The target is a winged helix-turn-helix transcriptional regulator from Paenarthrobacter.

Target sequence: MRILSTIDVMARFGKALADPTRAAVLQELKDGPAFPADLAQTIGVSRQILSNHLACLRDCGLVAAEPVGRRIRYELADARLGHALNDLLDTILSVDPAGDCVDPGSAPSTEERSTASHDPLEVRHERS

Starting minibinder sequence: SNLEEQLERAKKDHRKAGERLQKAAGSGSPEEFARQFMNFLMALANFLIVYEALKEARKAANQ

Predicted structure:
């Protein structure tokens, strides 16, 4: 266990999760252990692509692998990671979704505060 | 397919936010890093929301 600054720890965490497939893997493992074949099917990637990402997550210490018969089962290395993902989603959903200065950790009702949005329609364009 | 377009946009935004976070980590500015980490978390949360929505839509289509 060693001497990493808080920023270094957070940067390593961010780098591991900057790939959407790796983020989806952690989201799926939040609910319990899973086999790679099931993960690949649910996430919608090839088993080869998934295997590369699982190796990366294992090397980063975010998932653990356990042999179960002929297969390898993966799980979050720490259940607190799953709690952290849940808390992140709860925080985002709790703040004013229309506000332009989001204050994480605040969960008031969204009555009139959405008027603090500055330029919700400044860029009028066809999405397409 | 609208959800599929939203997913691809969310993936792109998520990857870009990750790139900005890496740059901020190397910048020597804790304030800039904190700002980019917040943006990264928002992009991550948005991606996961769209990911779950598409997963549910595909599950319903298979029933």
């Amino acid at each position: 266990m060693r001497i990493l600054s808080t920023i270094d720890v957070m940067a390593r965490f961010g780098k591991a999760l900057a790939d959407p497939t790796r983020a989806a893997v952690l989201q799926e493992l939040k609910d319990g252990p899973a086999f790679p074949a099931d993960l690949a099917q649910t996430i919608g990637v090839s088993r080869q692509i998934l295997s590369n990402h699982l190796a990366c997550l294992r090397d980063c210490g975010l998932v653990a692998a356990e042999p179960v018969g002929r297969r390898i089962r993966y799980e979050l290395a720490d259940a607190r990671l799953g709690h952290a993902l849940n808390d992140l989603l709860d925080t985002i959903l709790s703040v004013d979704p229309a506000g332009d200065c989001v204050d994480p950790g605040s969960a008031p009702s969204t009555e009139e505060r959405s008027t603090a949005s500055h330029d919700p329609l400044e860029v009028r364009h066809e999405r397409s | 397919s609208n959800l599929e377009e939203q997913l691809e946009r969310a993936k792109k935004d998520h990857r870009k936010a990750g790139e900005r976070l890496q740059k901020a980590a190397g910048s020597g500015s804790p304030e800039e890093f904190a700002r980019q980490f917040m943006n990264f978390l928002m992009a991550l949360a948005n991606f996961l929301i769209v990911y779950e929505a598409l997963k549910e839509a595909r599950k319903a289509a298979n029933q």

None of these binders has been made or tested, so every structure and binding effect here is a prediction.

## Step 1: E5D

Is the target predicted to be bound less tightly after E5D, in the binder's first helix?

Prediction: No, about equally tightly. The substitution shortens an acidic side chain while keeping its charge, and neither version makes lasting contact with the target. Elsewhere, binder L44 loses touch with target L88, at no apparent cost. The starting design remains the template, the best design so far and the one on which the next substitution is made.

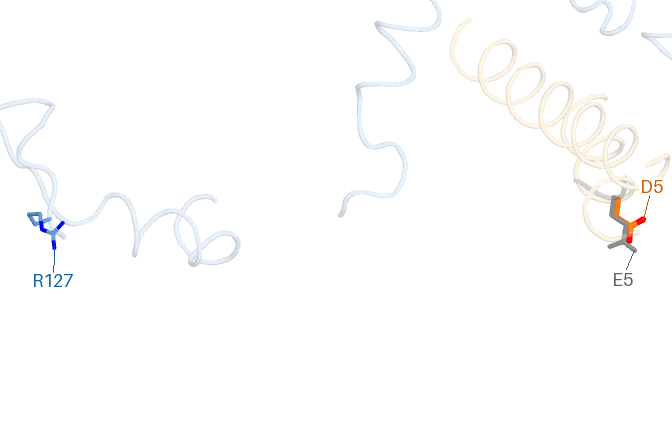
E5D and target R127, with the old side chain in gray, the new one in orange and the target in blue. Only one of the repeated predictions is pictured each time, with dashes for its possible hydrogen bonds; the text counts only contacts that most of the models share.

## Step 2: F47L

Does F47L, in the second helix, reduce the binder's predicted affinity for the target?

Prediction: Yes, affinity seems to decrease sharply. In the template, F47 rests against target P20 and A23, but with leucine the binder cannot be placed reliably on the target. Leucine is also hydrophobic, so this patch probably needs the size or flat face of the ring. F47 stays.

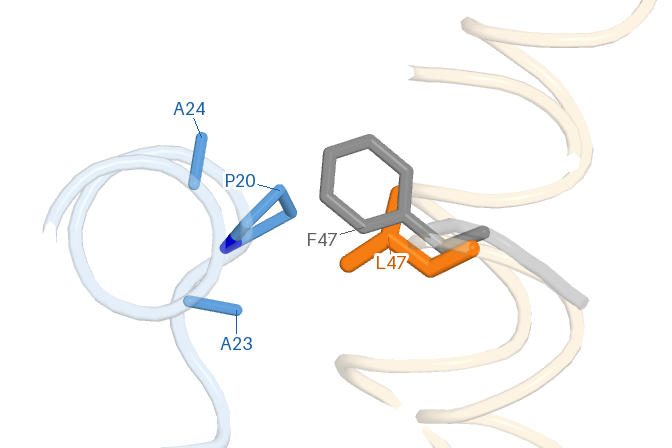
F47L beside target P20, A23 and A24.

## Step 3: R58K

True or false: R58K, late in the second helix, strengthens predicted binding to the target?

Prediction: False; binding is essentially unchanged. One positive side chain replaces another, and neither engages the target consistently. The contact between binder L44 and target L88 disappears again, which suggests that it contributes little. The template keeps R58.

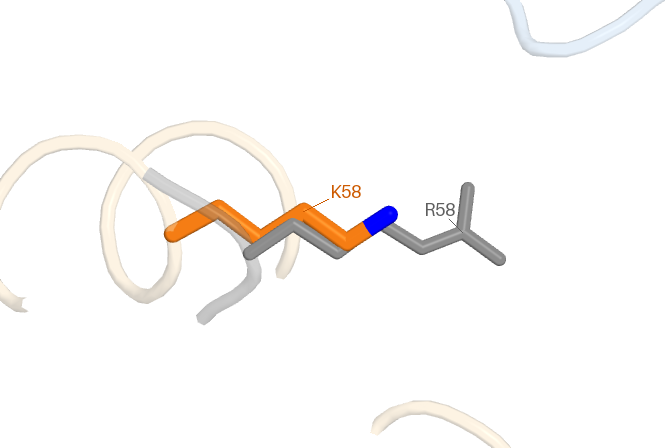
R58K, with no target residue near enough to show.

## Step 4: F40N

If F40N were made in the second helix, would you expect a stronger or weaker binder?

Prediction: Much weaker. Binder F40 lies over target G14, L17 and A18, whereas the asparagine variant has no trustworthy bound arrangement. Glycine and alanine leave room on a helix surface for a large ring to settle. A short, polar amide probably neither fills that space nor suits its nonpolar character, and the substitution is dropped.

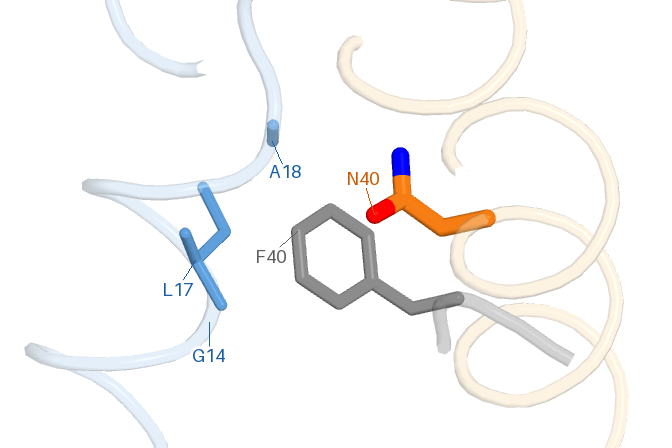
F40N with target G14, L17 and A18.

## Step 5: Y51L

How does predicted affinity change with Y51L, in the second helix?

Prediction: It falls steeply. Binder Y51 does two jobs, pressing against target A24, E28 and I43 and forming a hydrogen bond to E28. The leucine variant's position on the target is uncertain. Leucine is shorter and has no hydroxyl, so the cause could be lost packing, the lost hydrogen bond or both. Y51 is retained.

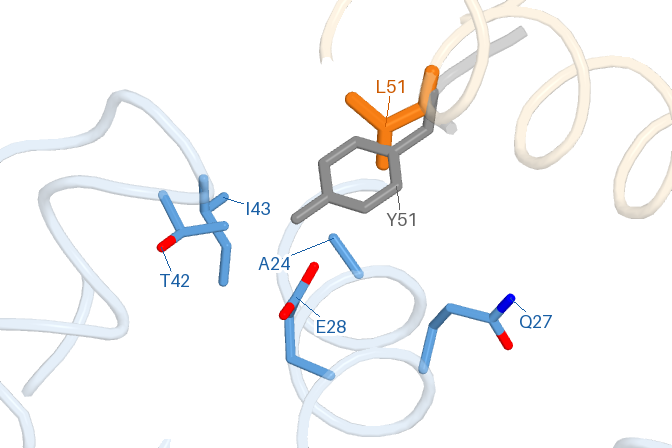
Y51L among target A24, Q27, E28, T42 and I43.

## Step 6: F40R

Is the target predicted to be bound less tightly after F40R?

Prediction: Yes, far less tightly. The ring that covers target G14, L17 and A18 gives way to a long, charged side chain, and no dependable complex emerges. Arginine is much larger than asparagine, yet both fare badly, suggesting that this site wants nonpolar surface and that size alone is not enough. The template is unchanged.

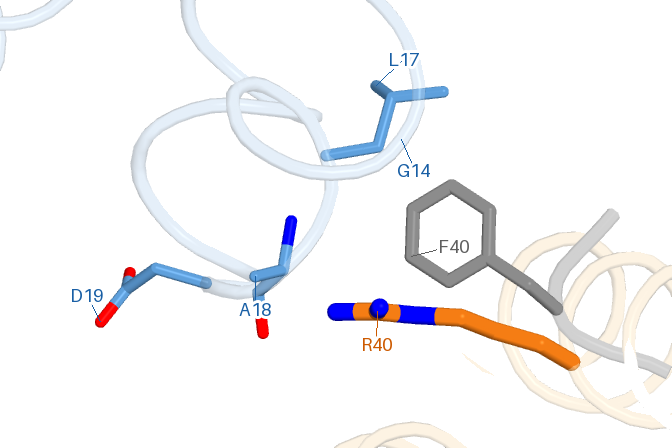
F40R near target G14, L17, A18 and D19.

## Step 7: H14Y

Does H14Y, in the first helix, reduce the binder's computed affinity for the target?

Prediction: Yes, affinity seems to decrease greatly. Binder H14 hydrogen bonds to the backbone of target L17 and A18 and touches A18 and P20. With tyrosine, there is no clear binding mode to inspect. The larger ring may be too bulky this close to the target's backbone, although this step alone cannot separate crowding from lost hydrogen bonds. Tyrosine is not kept.

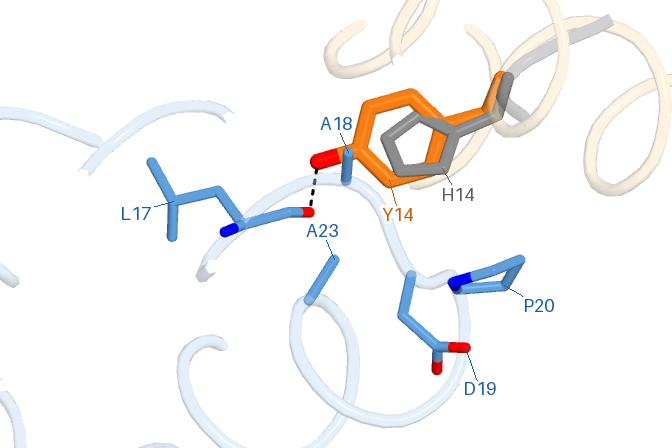
H14Y alongside target L17, A18, D19, P20 and A23.

## Step 8: A45L

True or false: A45L, in the second helix, strengthens modelled binding to the target?

Prediction: False; binding gets weaker. The methyl group of binder A45 meets target I92, while the leucine variant cannot be positioned with confidence. A bigger hydrophobic side chain helps only where there is room for it, and here it may push the helices apart. A45 remains.

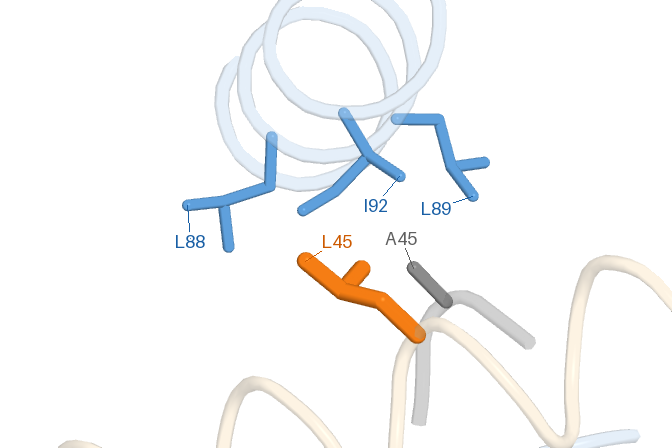
A45L facing target L88, L89 and I92.

## Step 9: A53K

If A53K were made in the second helix, would you expect a stronger or weaker binder?

Prediction: Stronger. Neither alanine nor lysine has a persistent partner on the target, so the contacts do not explain the gain. Lysine might suit an exposed helix surface or shift the overall charge favorably, but that is conjecture. The A53K design becomes the template.

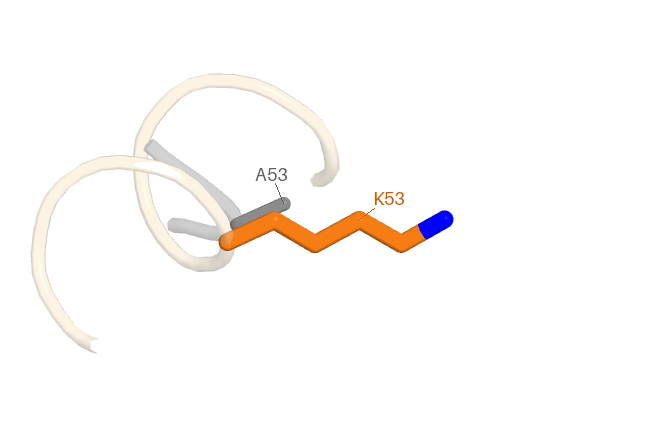
A53K, with no target residue in drawing range.

## Step 10: F37W

What happens to predicted affinity with F37W, in the second helix?

Prediction: It rises. Both the old phenylalanine and the new tryptophan lean on target M10. Methionine's flexible, sulfur-containing chain pairs well with aromatic rings, and the broader indole may cover it more fully. The gain comes even though binder M42 loses its contact with target I92. F37W joins A53K in the template.

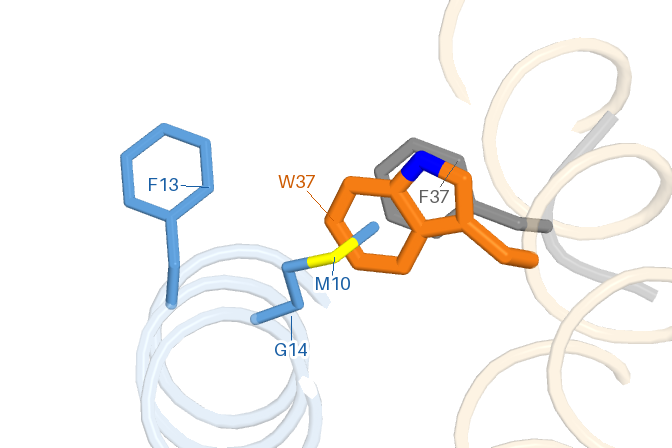
F37W next to target M10, F13 and G14.

## Step 11: L48F

Is the target expected to be bound less tightly after L48F, in the second helix?

Prediction: Yes, less tightly. In the current template, L48 spans target A23, Q27 and L89. Phenylalanine keeps A23 and Q27 but loses L89, and a new contact between binder W37 and target G14 evidently does not compensate. Branched leucine probably fits this junction better than a rigid ring does. The template keeps L48.

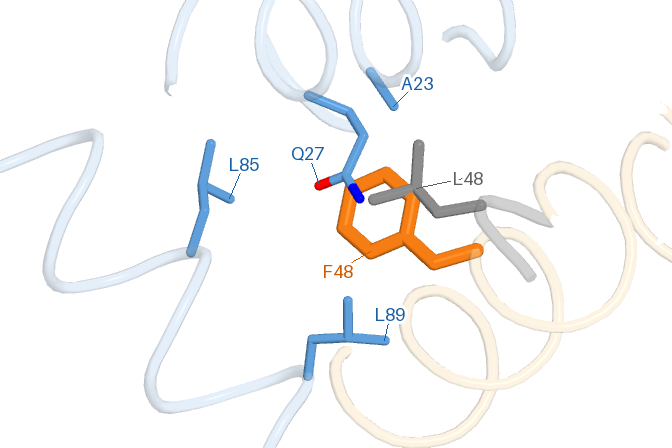
L48F amid target A23, Q27, L85 and L89.

## Step 12: F40R

Does F40R reduce predicted affinity when the template carries F37W+A53K?

Prediction: Yes, affinity seems to decrease by a wide margin. Binder F40 still covers target G14, L17 and A18 in this template, and arginine again leaves the complex poorly defined. The gains elsewhere apparently cannot offset a charge on this nonpolar patch, so F40 stays.

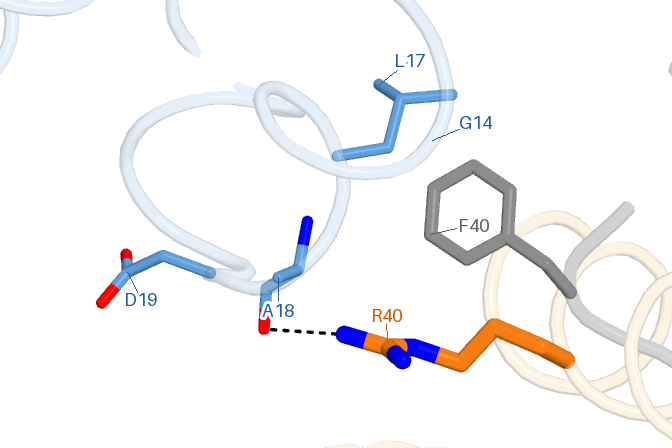
F40R on the updated template, with target G14, L17, A18 and D19.

## Step 13: H14L

True or false: H14L, in the first helix, strengthens predicted binding to the target?

Prediction: True, binding improves. In this template, H14 hydrogen bonds to the backbone of target L17 and touches A18. Leucine gives up that bond and nestles against both A18 and P20, while binder K55 stops packing against target E28.

The hydrogen bond therefore looks dispensable. Taken with the tyrosine result, this suggests that fit matters more, with a compact nonpolar side chain suiting the alanine and proline surface. The template is now H14L+F37W+A53K.

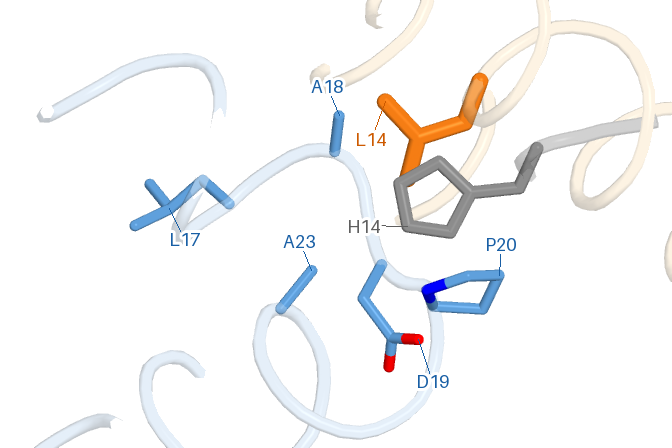
H14L beside target L17, A18, D19, P20 and A23.

## Step 14: N2R

If N2R were made at the start of the first helix, would you expect a stronger or weaker binder?

Prediction: Neither; comparable to before. Arginine adds length and a positive charge, but like the asparagine it replaces, it forms no stable contact with the target. N2R is not carried forward.

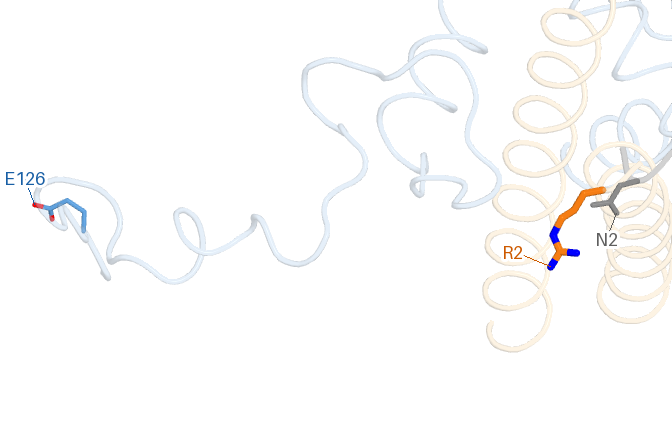
N2R shown with target E126.

## Step 15: R15F

How does predicted affinity respond to R15F, in the first helix?

Prediction: It holds steady. Binder R15 touches target P20, and phenylalanine keeps that contact while also reaching D19. An added contact need not be a useful one, and a nonpolar ring probably gains little beside an aspartate. The template retains R15.

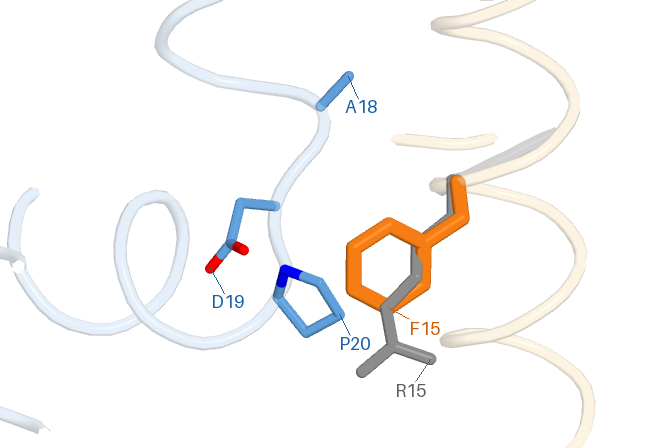
R15F near target A18, D19 and P20, with the old binder overlaid on the new pose.

## Step 16: Q6S

Is the target predicted to be bound less tightly after Q6S, in the first helix?

Prediction: No, about equally tightly. Glutamine and the smaller serine are both polar, and neither holds on to the target, which probably explains the indifference. The template stays as it is.

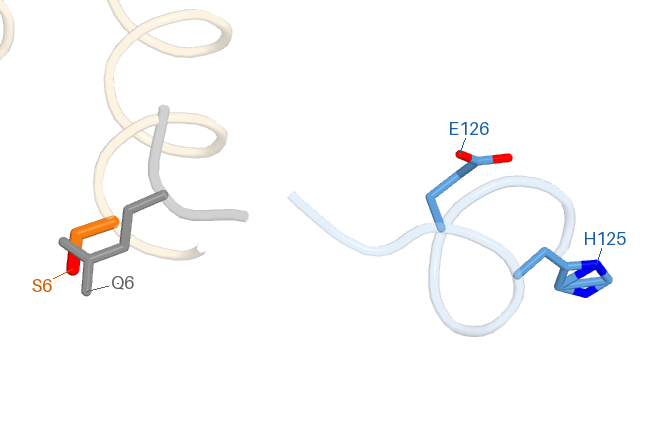
Q6S with target H125 and E126.

## The resulting design

The best design overall is H14L+F37W+A53K, from step 13. It is predicted to bind far better than the starting design, and its interface is modelled with confidence.

Final sequence: SNLEEQLERAKKDLRKAGERLQKAAGSGSPEEFARQWMNFLMALANFLIVYEKLKEARKAANQ

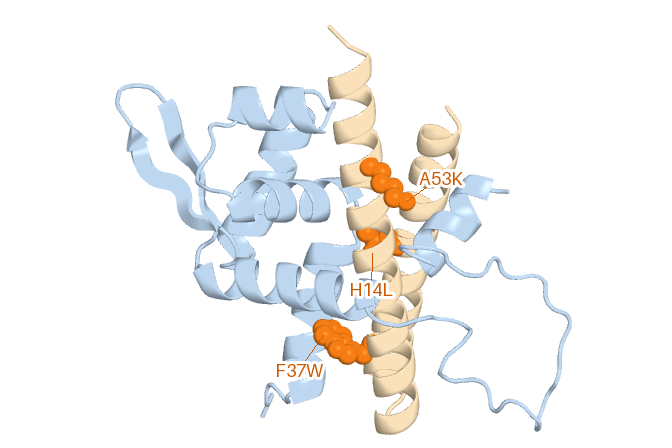
The final complex, with the target in pale blue, the binder in pale orange and the side chains of H14L+F37W+A53K as orange spheres.

## What this target wants

The predictions favor a mostly hydrophobic face, carried by the binder's second helix. Its key aromatic residues are F40 over target G14, L17 and A18, F47 against target P20, A23 and A24, and Y51, which combines packing with a hydrogen bond to target E28. Tryptophan is preferred to phenylalanine at binder position 37, where it meets target M10 and F13 in the final design. At the polar edge, binder E52 hydrogen bonds to target Q27 and binder K55 forms a salt bridge with target E28, though no step tests either.

Elsewhere on the binder, the predictions favor modest size: leucine at 14 and 48, and alanine at 45. Lysine at 53 helps for reasons the contacts leave open, while the substitutions tried at 2, 5, 6, 15 and 58 make little difference. The predictions argue against polar or charged residues at 40, leucine in place of the rings at 47 and 51, and extra bulk at 14, 45 or 48.